User: The target is an HNH endonuclease from Paenibacillus: MMFGFNPAPKPTSRRNKLTTKMRGRIKPEVYQGAMERSGGLCERCGKYGSHEYQTLQCAHLIRRWKIEGETTVNDVAMLCGPSVNTGTCHNWIDYTAEGKAWAEEYRQQLYEKAKE

The starting design is a 69-residue minibinder: QEEDEEEDALIQAKVQAKFLIRKLGDGEIAEVFRQLFEAVETEYTDPRRAAMAFQQLANAMYEYLRENQ

Structure prediction before any mutation:
Amino acid sequence: MMFGFNPAPKPTSRRNKLTTKMRGRIKPEVYQGAMERSGGLCERCGKYGSHEYQTLQCAHLIRRWKIEGETTVNDVAMLCGPSVNTGTCHNWIDYTAEGKAWAEEYRQQLYEKAKE
Amino acid sequence: QEEDEEEDALIQAKVQAKFLIRKLGDGEIAEVFRQLFEAVETEYTDPRRAAMAFQQLANAMYEYLRENQ
Repeated sequence: MMFGFNPAPKPTSRRNKLTTKMRGRIKPEVYQGAMERSGGLCERCGKYGSHEYQTLQCAHLIRRWKIEGETTVNDVAMLCGPSVNTGTCHNWIDYTAEGKAWAEEYRQQLYEKAKE
Repeated sequence: QEEDEEEDALIQAKVQAKFLIRKLGDGEIAEVFRQLFEAVETEYTDPRRAAMAFQQLANAMYEYLRENQ
């Protein structure tokens, strides 16, 4: 079905305390793990971070609201940023269809590798 | 709440700088950056200023790595 939409009733109050910010928070351990995996390089283009107009950023590979529970190291990647600058990989995954598809596939690869 | 975001930024900048110092290894340059890292820890009590200083340190190390690798 091309436009399936099924608005469920709002969940019970015990879920009301969780926010997208809480699910999307990148804990220090997650950030450290992403840095270790990346080796200080952008995980897409392989370049080191830069100092004035490009910085290495920890980017969510999927929208925060899709994450069940807390953000894990497999939900993020270190990418050249900032997201607002065209030409960076963080901008690319946030604002292009191709970048979003890459991010989803990369996340799958990270979770598959974690099974090993 | 806003202070939690400042603390997260500080922690991330500090983790990034520490990682890069380790990546530089055990040479004279790495020792210089270790001393600068400790100076930031000692001299900056404001989390926003500390985060900026750690990020500037990280940026300098990225530049060094690009030029020497």

Where do they meet?

Reply: Binder helix 1 lies along target Pro28, Tyr31, Gln32 and Met35, flanked by salt bridges to target Arg25 and Glu36. Binder helix 3 meets the loop around target Tyr48. All structures and binding outcomes here are computed predictions, not measurements.

User: Is complex formation favoured or disfavoured by Val15Asp/Arg66Pro in the binder?

Reply: Strongly disfavoured, as predicted. Binder Val15 rests against target Tyr31 and Gln32, while binder Arg66 contacts target Tyr48 and hydrogen-bonds to the Gly49 backbone. The mutant cannot be placed reliably. A buried charge, a helix-breaking proline or both could be responsible. The starting design remains the running best.

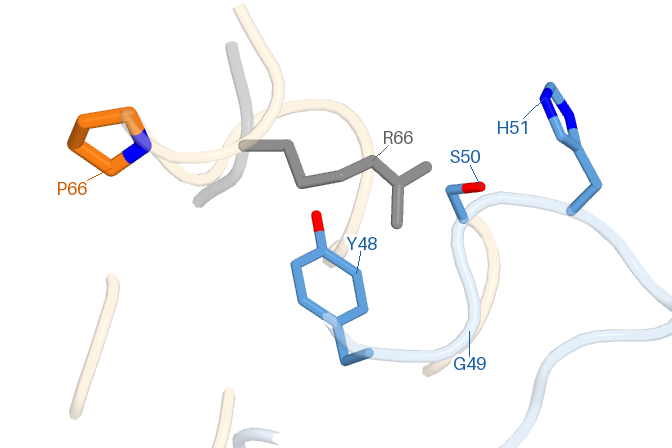
Arg66Pro, with the old side chain gray, the new one orange, and target Tyr48, Gly49, Ser50 and His51 blue. Throughout, dashed lines are the polar contacts of just the one model drawn; the description keeps to bonds found in a majority of the models.

User: Would Ala30Gly likely compromise the binder's hold?

Reply: Unlikely; the predicted hold stays about the same. Neither residue at this helix 2 position keeps contact with the target, and the substitution is dropped.

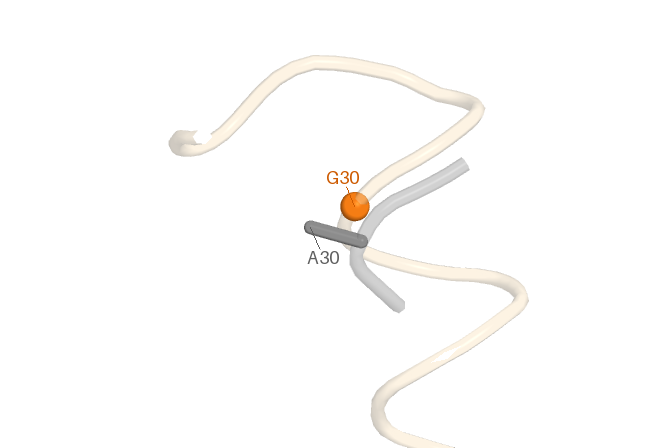
Ala30Gly, with no target residue near enough to draw.

User: Summarise the binding consequence of Gln1Asn.

Reply: Essentially unaltered predicted binding. Either amide at the binder's tip only grazes target Lys21, so Gln1 stays.

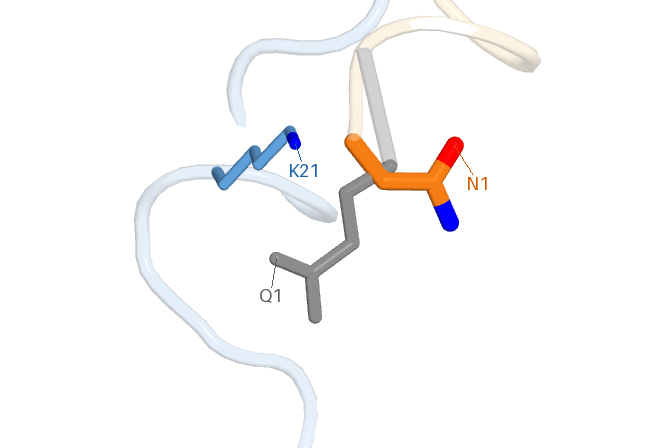
Gln1Asn beside target Lys21.

User: True or false: relative to the running best, Val15Ile would favour binding.

Reply: True, by a large predicted margin. Isoleucine keeps valine's contacts with target Tyr31 and Gln32 and also reaches Pro28. Its extra carbon probably fills this nonpolar patch better. Nearby, binder Gln16 trades its hydrogen bond to target Tyr31 for packing. This mutant becomes the running best.

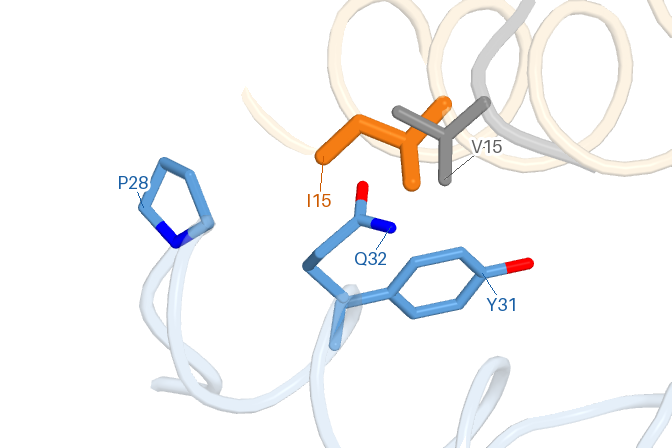
Val15Ile among target Pro28, Tyr31 and Gln32.

User: Is complex formation favoured or disfavoured by Asp4Gln?

Reply: Neither; predicted formation is about the same. Early in helix 1, the aspartate skims target Lys21, and the glutamine skims target Arg25 instead. The substitution is not kept.

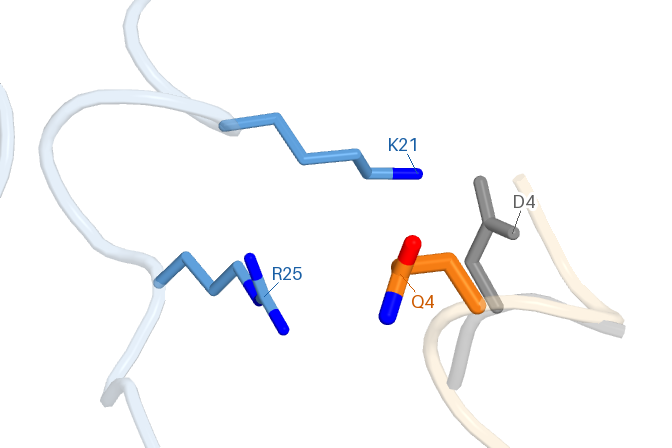
Asp4Gln near target Lys21 and Arg25.

User: Would Gln1Trp/Asp8Trp likely compromise the hold?

Reply: Yes, the predicted hold weakens greatly. Binder Trp1 loses the faint contact with target Lys21. Binder Trp8 lies against target Arg25, Lys27 and Pro28 but cannot form aspartate's salt bridge to Arg25. Bulk seems a poor replacement for charge pairing, though neither substitution is isolated. Both are dropped.

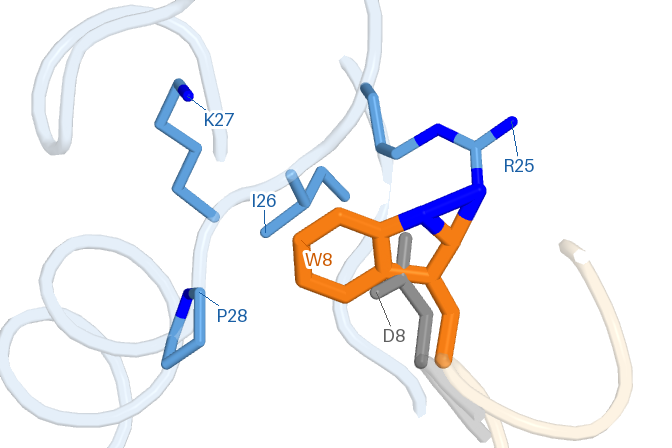
Asp8Trp with target Arg25, Ile26, Lys27 and Pro28.

User: Summarise the binding consequence of Asp4Gln/Asn59Glu.

Reply: Enhanced predicted binding. In helix 3, binder Asn59 hardly reaches target Thr55, whereas the longer glutamate settles against Gln54 and Thr55. Binder Gln4 now leans on target Arg25. Binder Gln12 gains a hydrogen bond to the target's Ile26 backbone, and binder Gln16 and Phe19 reach target Thr55 and Gly40, respectively. Since Asp4Gln alone is neutral, Glu59 probably supplies the gain, alone or together with Gln4. Both join Ile15 in the running best.

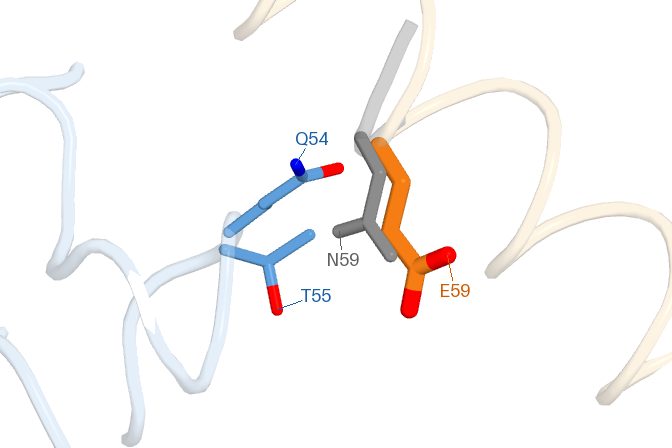
Asn59Glu beside target Gln54 and Thr55.

User: True or false: Ile15His/Tyr62Gln would favour binding.

Reply: False; it is predicted to disfavour binding severely. In the running best, binder Ile15 covers target Pro28, Tyr31 and Gln32. Binder Tyr62 sits among target Gly40, Tyr48, Gln54 and Thr55, hydrogen-bonding to the Gly40 backbone. The mutant has no dependable bound arrangement, perhaps because more polar side chains suit these patches poorly. Neither substitution is kept.

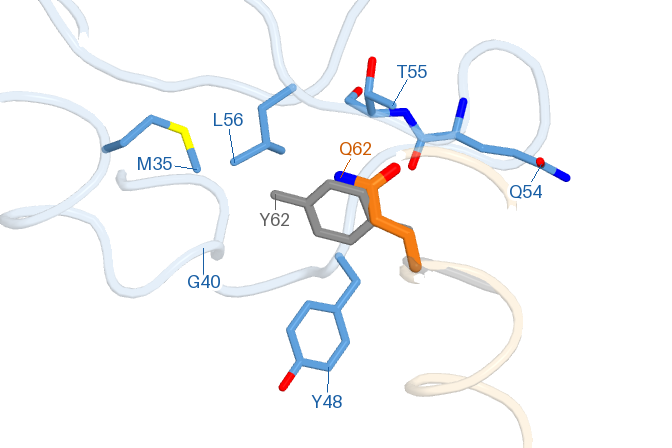
Tyr62Gln laid onto the earlier design's pose, with target Met35, Gly40, Tyr48, Gln54, Thr55 and Leu56.

User: Is complex formation favoured or disfavoured by Asp8Ala/Arg22Pro?

Reply: Heavily disfavoured in the model. The salt bridges from binder Asp8 to target Arg25 and from binder Arg22 to target Glu36 disappear, and proline may also distort helix 1. New hydrogen bonds from binder Gln1 and Gln16 apparently cannot compensate. The loss cannot be assigned to either substitution, and both are discarded.

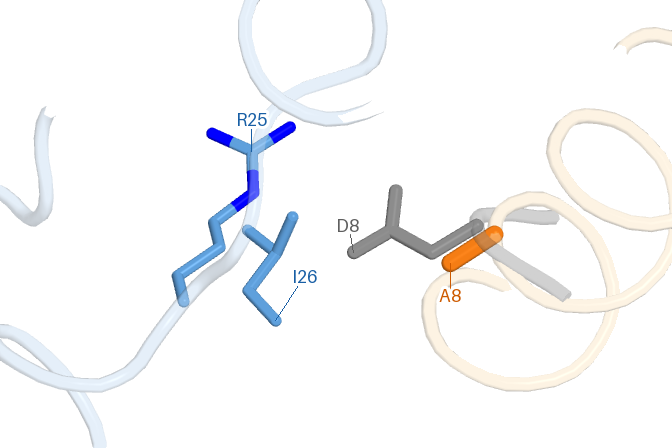
Asp8Ala near target Arg25 and Ile26.

User: Would Gln16Arg likely compromise the hold?

Reply: Yes, a weaker hold is expected. Binder Gln16, in helix 1, contacts target Tyr31 and Thr55, whereas arginine meets Met35 instead. Binder Gln12 and Gln55 also lose hydrogen bonds, and binder Glu59 leaves target Gln54. The longer, charged side chain may unsettle the surrounding fit. Gln16 stays.

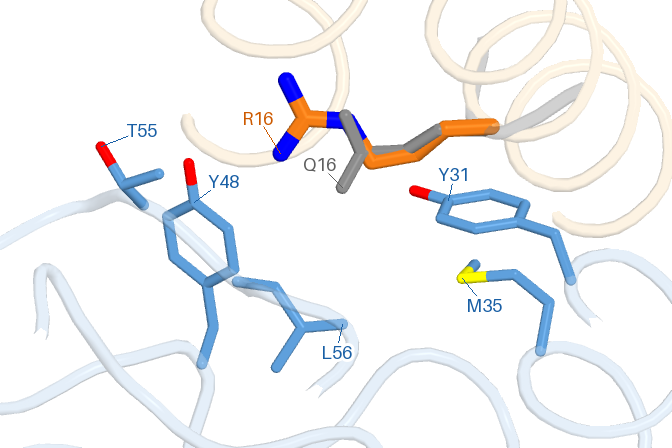
Gln16Arg among target Tyr31, Met35, Tyr48, Thr55 and Leu56.

User: Summarise the binding consequence of Phe19Leu/Leu65Ile.

Reply: Reduced predicted binding. Binder Leu19 retains target Met35 and Glu36 but misses Gly39 and Gly40, which the phenyl ring covers. Binder Gln12 and Gln16 also lose contacts, while Lys23 and Arg66 gain some. Either residue at binder position 65 touches target Tyr48, so the missing ring is the likelier cause, though it is not isolated. The running best stands.

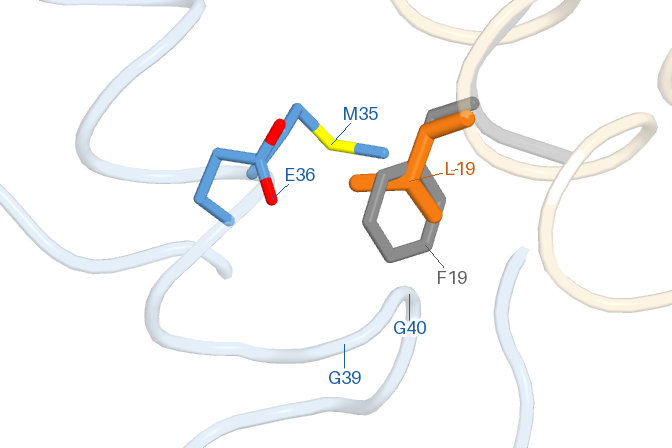
Phe19Leu with target Met35, Glu36, Gly39 and Gly40.

User: True or false: Asp46Ser would favour binding.

Reply: False; predicted binding is about unchanged. This binder loop position has no lasting target contact either way. Binder Arg66 loses a hydrogen bond to the target's Gln54 backbone, at no evident cost. Asp46 stays.

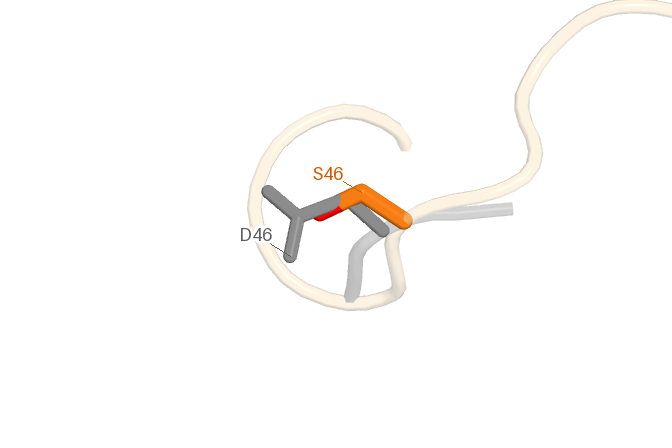
Asp46Ser, with no target residue within drawing range.

User: Is complex formation favoured or disfavoured by Ile15Tyr/Phe19Val?

Reply: Strongly disfavoured, according to the prediction. Binder Ile15 and Phe19 normally cover the target surface from Pro28 to Gly40, and this mutant gives no trustworthy placement. Tyrosine may be too large for the first position and valine too short for the second. Neither is carried forward.

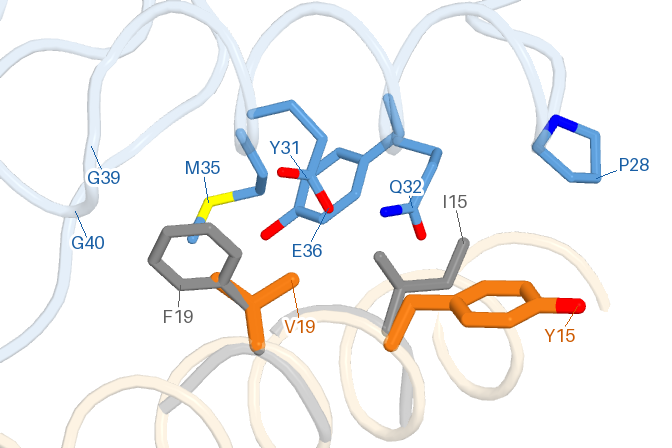
Ile15Tyr/Phe19Val laid onto the earlier design's pose, with target Pro28, Tyr31, Gln32, Met35, Glu36, Gly39 and Gly40.

User: Would Gln4Glu/Ile15Val likely compromise the hold?

Reply: Yes, the modelled hold is far weaker. Binder Val15 falls short of target Pro28, and binder Glu4, despite its complementary charge, only brushes target Arg25 where glutamine sits snugly. Given the effect of Val15Ile alone, its reversal probably explains much of the loss. Gln4 and Ile15 stay.

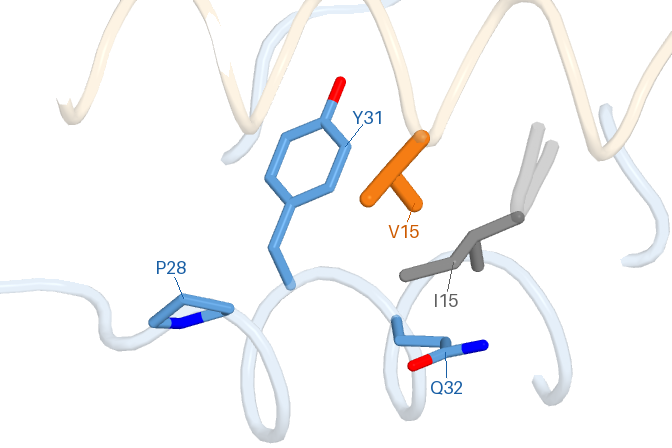
Ile15Val among target Pro28, Tyr31 and Gln32.

User: Summarise the binding consequence of Tyr62Ala.

Reply: Greatly reduced predicted binding. Alanine still touches target Gln54 but gives up Gly40, Tyr48 and Thr55, along with the hydrogen bond to the Gly40 backbone. This single substitution suggests that tyrosine anchors helix 3 among the target's loops, though it does not separate the ring's role from the hydroxyl's. Tyr62 stays.

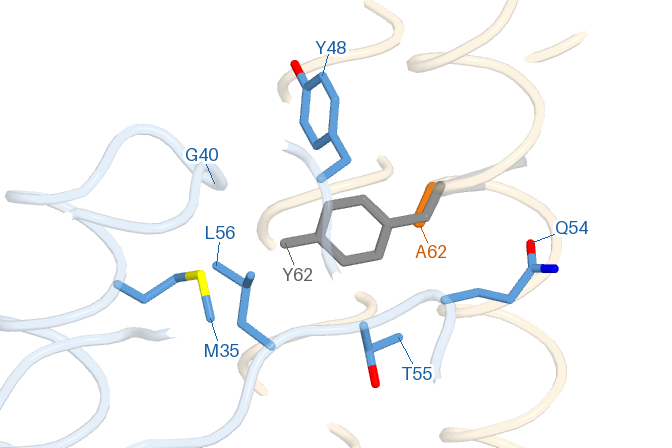
Tyr62Ala with target Met35, Gly40, Tyr48, Gln54, Thr55 and Leu56.

User: True or false: Ala58His/Glu59Gln would favour binding.

Reply: False; it is expected to disfavour binding strongly. Binder His58 presses against target Thr55, which alanine scarcely reaches, while binder Gln59 leaves Thr55 and only grazes target Gln54. Binder Ile15 slips off target Pro28, and binder Gln12 and Gln55 lose hydrogen bonds as Gln16 gains others. Added bulk, lost charge or both may shift the binder. The mutant is dropped.

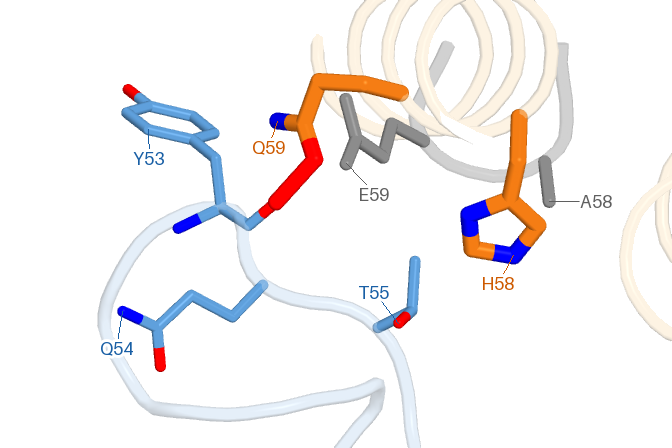
Ala58His/Glu59Gln beside target Tyr53, Gln54 and Thr55.

User: Which design is best overall?

Reply: The one carrying Asp4Gln/Val15Ile/Asn59Glu, which has a confidently modelled interface and is predicted to bind far better than the starting design: QEEQEEEDALIQAKIQAKFLIRKLGDGEIAEVFRQLFEAVETEYTDPRRAAMAFQQLAEAMYEYLRENQ

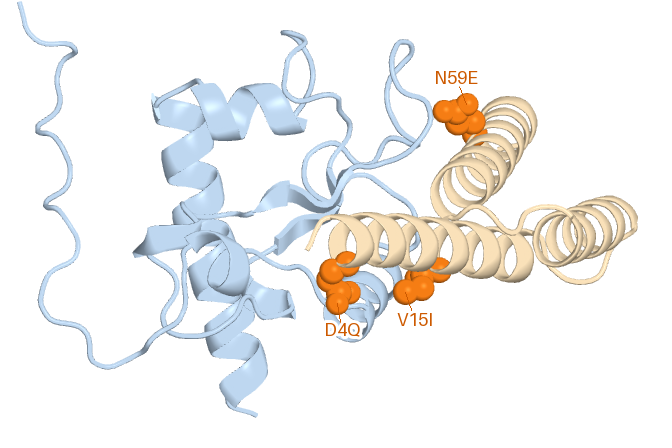
The whole final complex, with the target pale blue, the binder pale orange, and the Asp4Gln/Val15Ile/Asn59Glu side chains as orange spheres.

User: What does this target want from a binder?

Reply: The predictions most clearly favour isoleucine at binder position 15, against target Pro28, Tyr31 and Gln32, and tyrosine at 62, among the target's loops. They also prefer glutamine to arginine at 16.

Evidence from paired substitutions supports an aromatic ring at binder position 19, reaching target Gly39 and Gly40, and glutamate at 59, beside target Gln54 and Thr55, perhaps helped by binder Gln4. It likewise supports keeping binder Asp8 and Arg22 opposite target Arg25 and Glu36.

Mutants with helical prolines, lost salt bridges, polar or aromatic residues at 15, smaller side chains at 19 or 62, or histidine at 58 are predicted to fare worse, though most carry a second substitution. The single substitutions at binder positions 1, 30 and 46 make little predicted difference.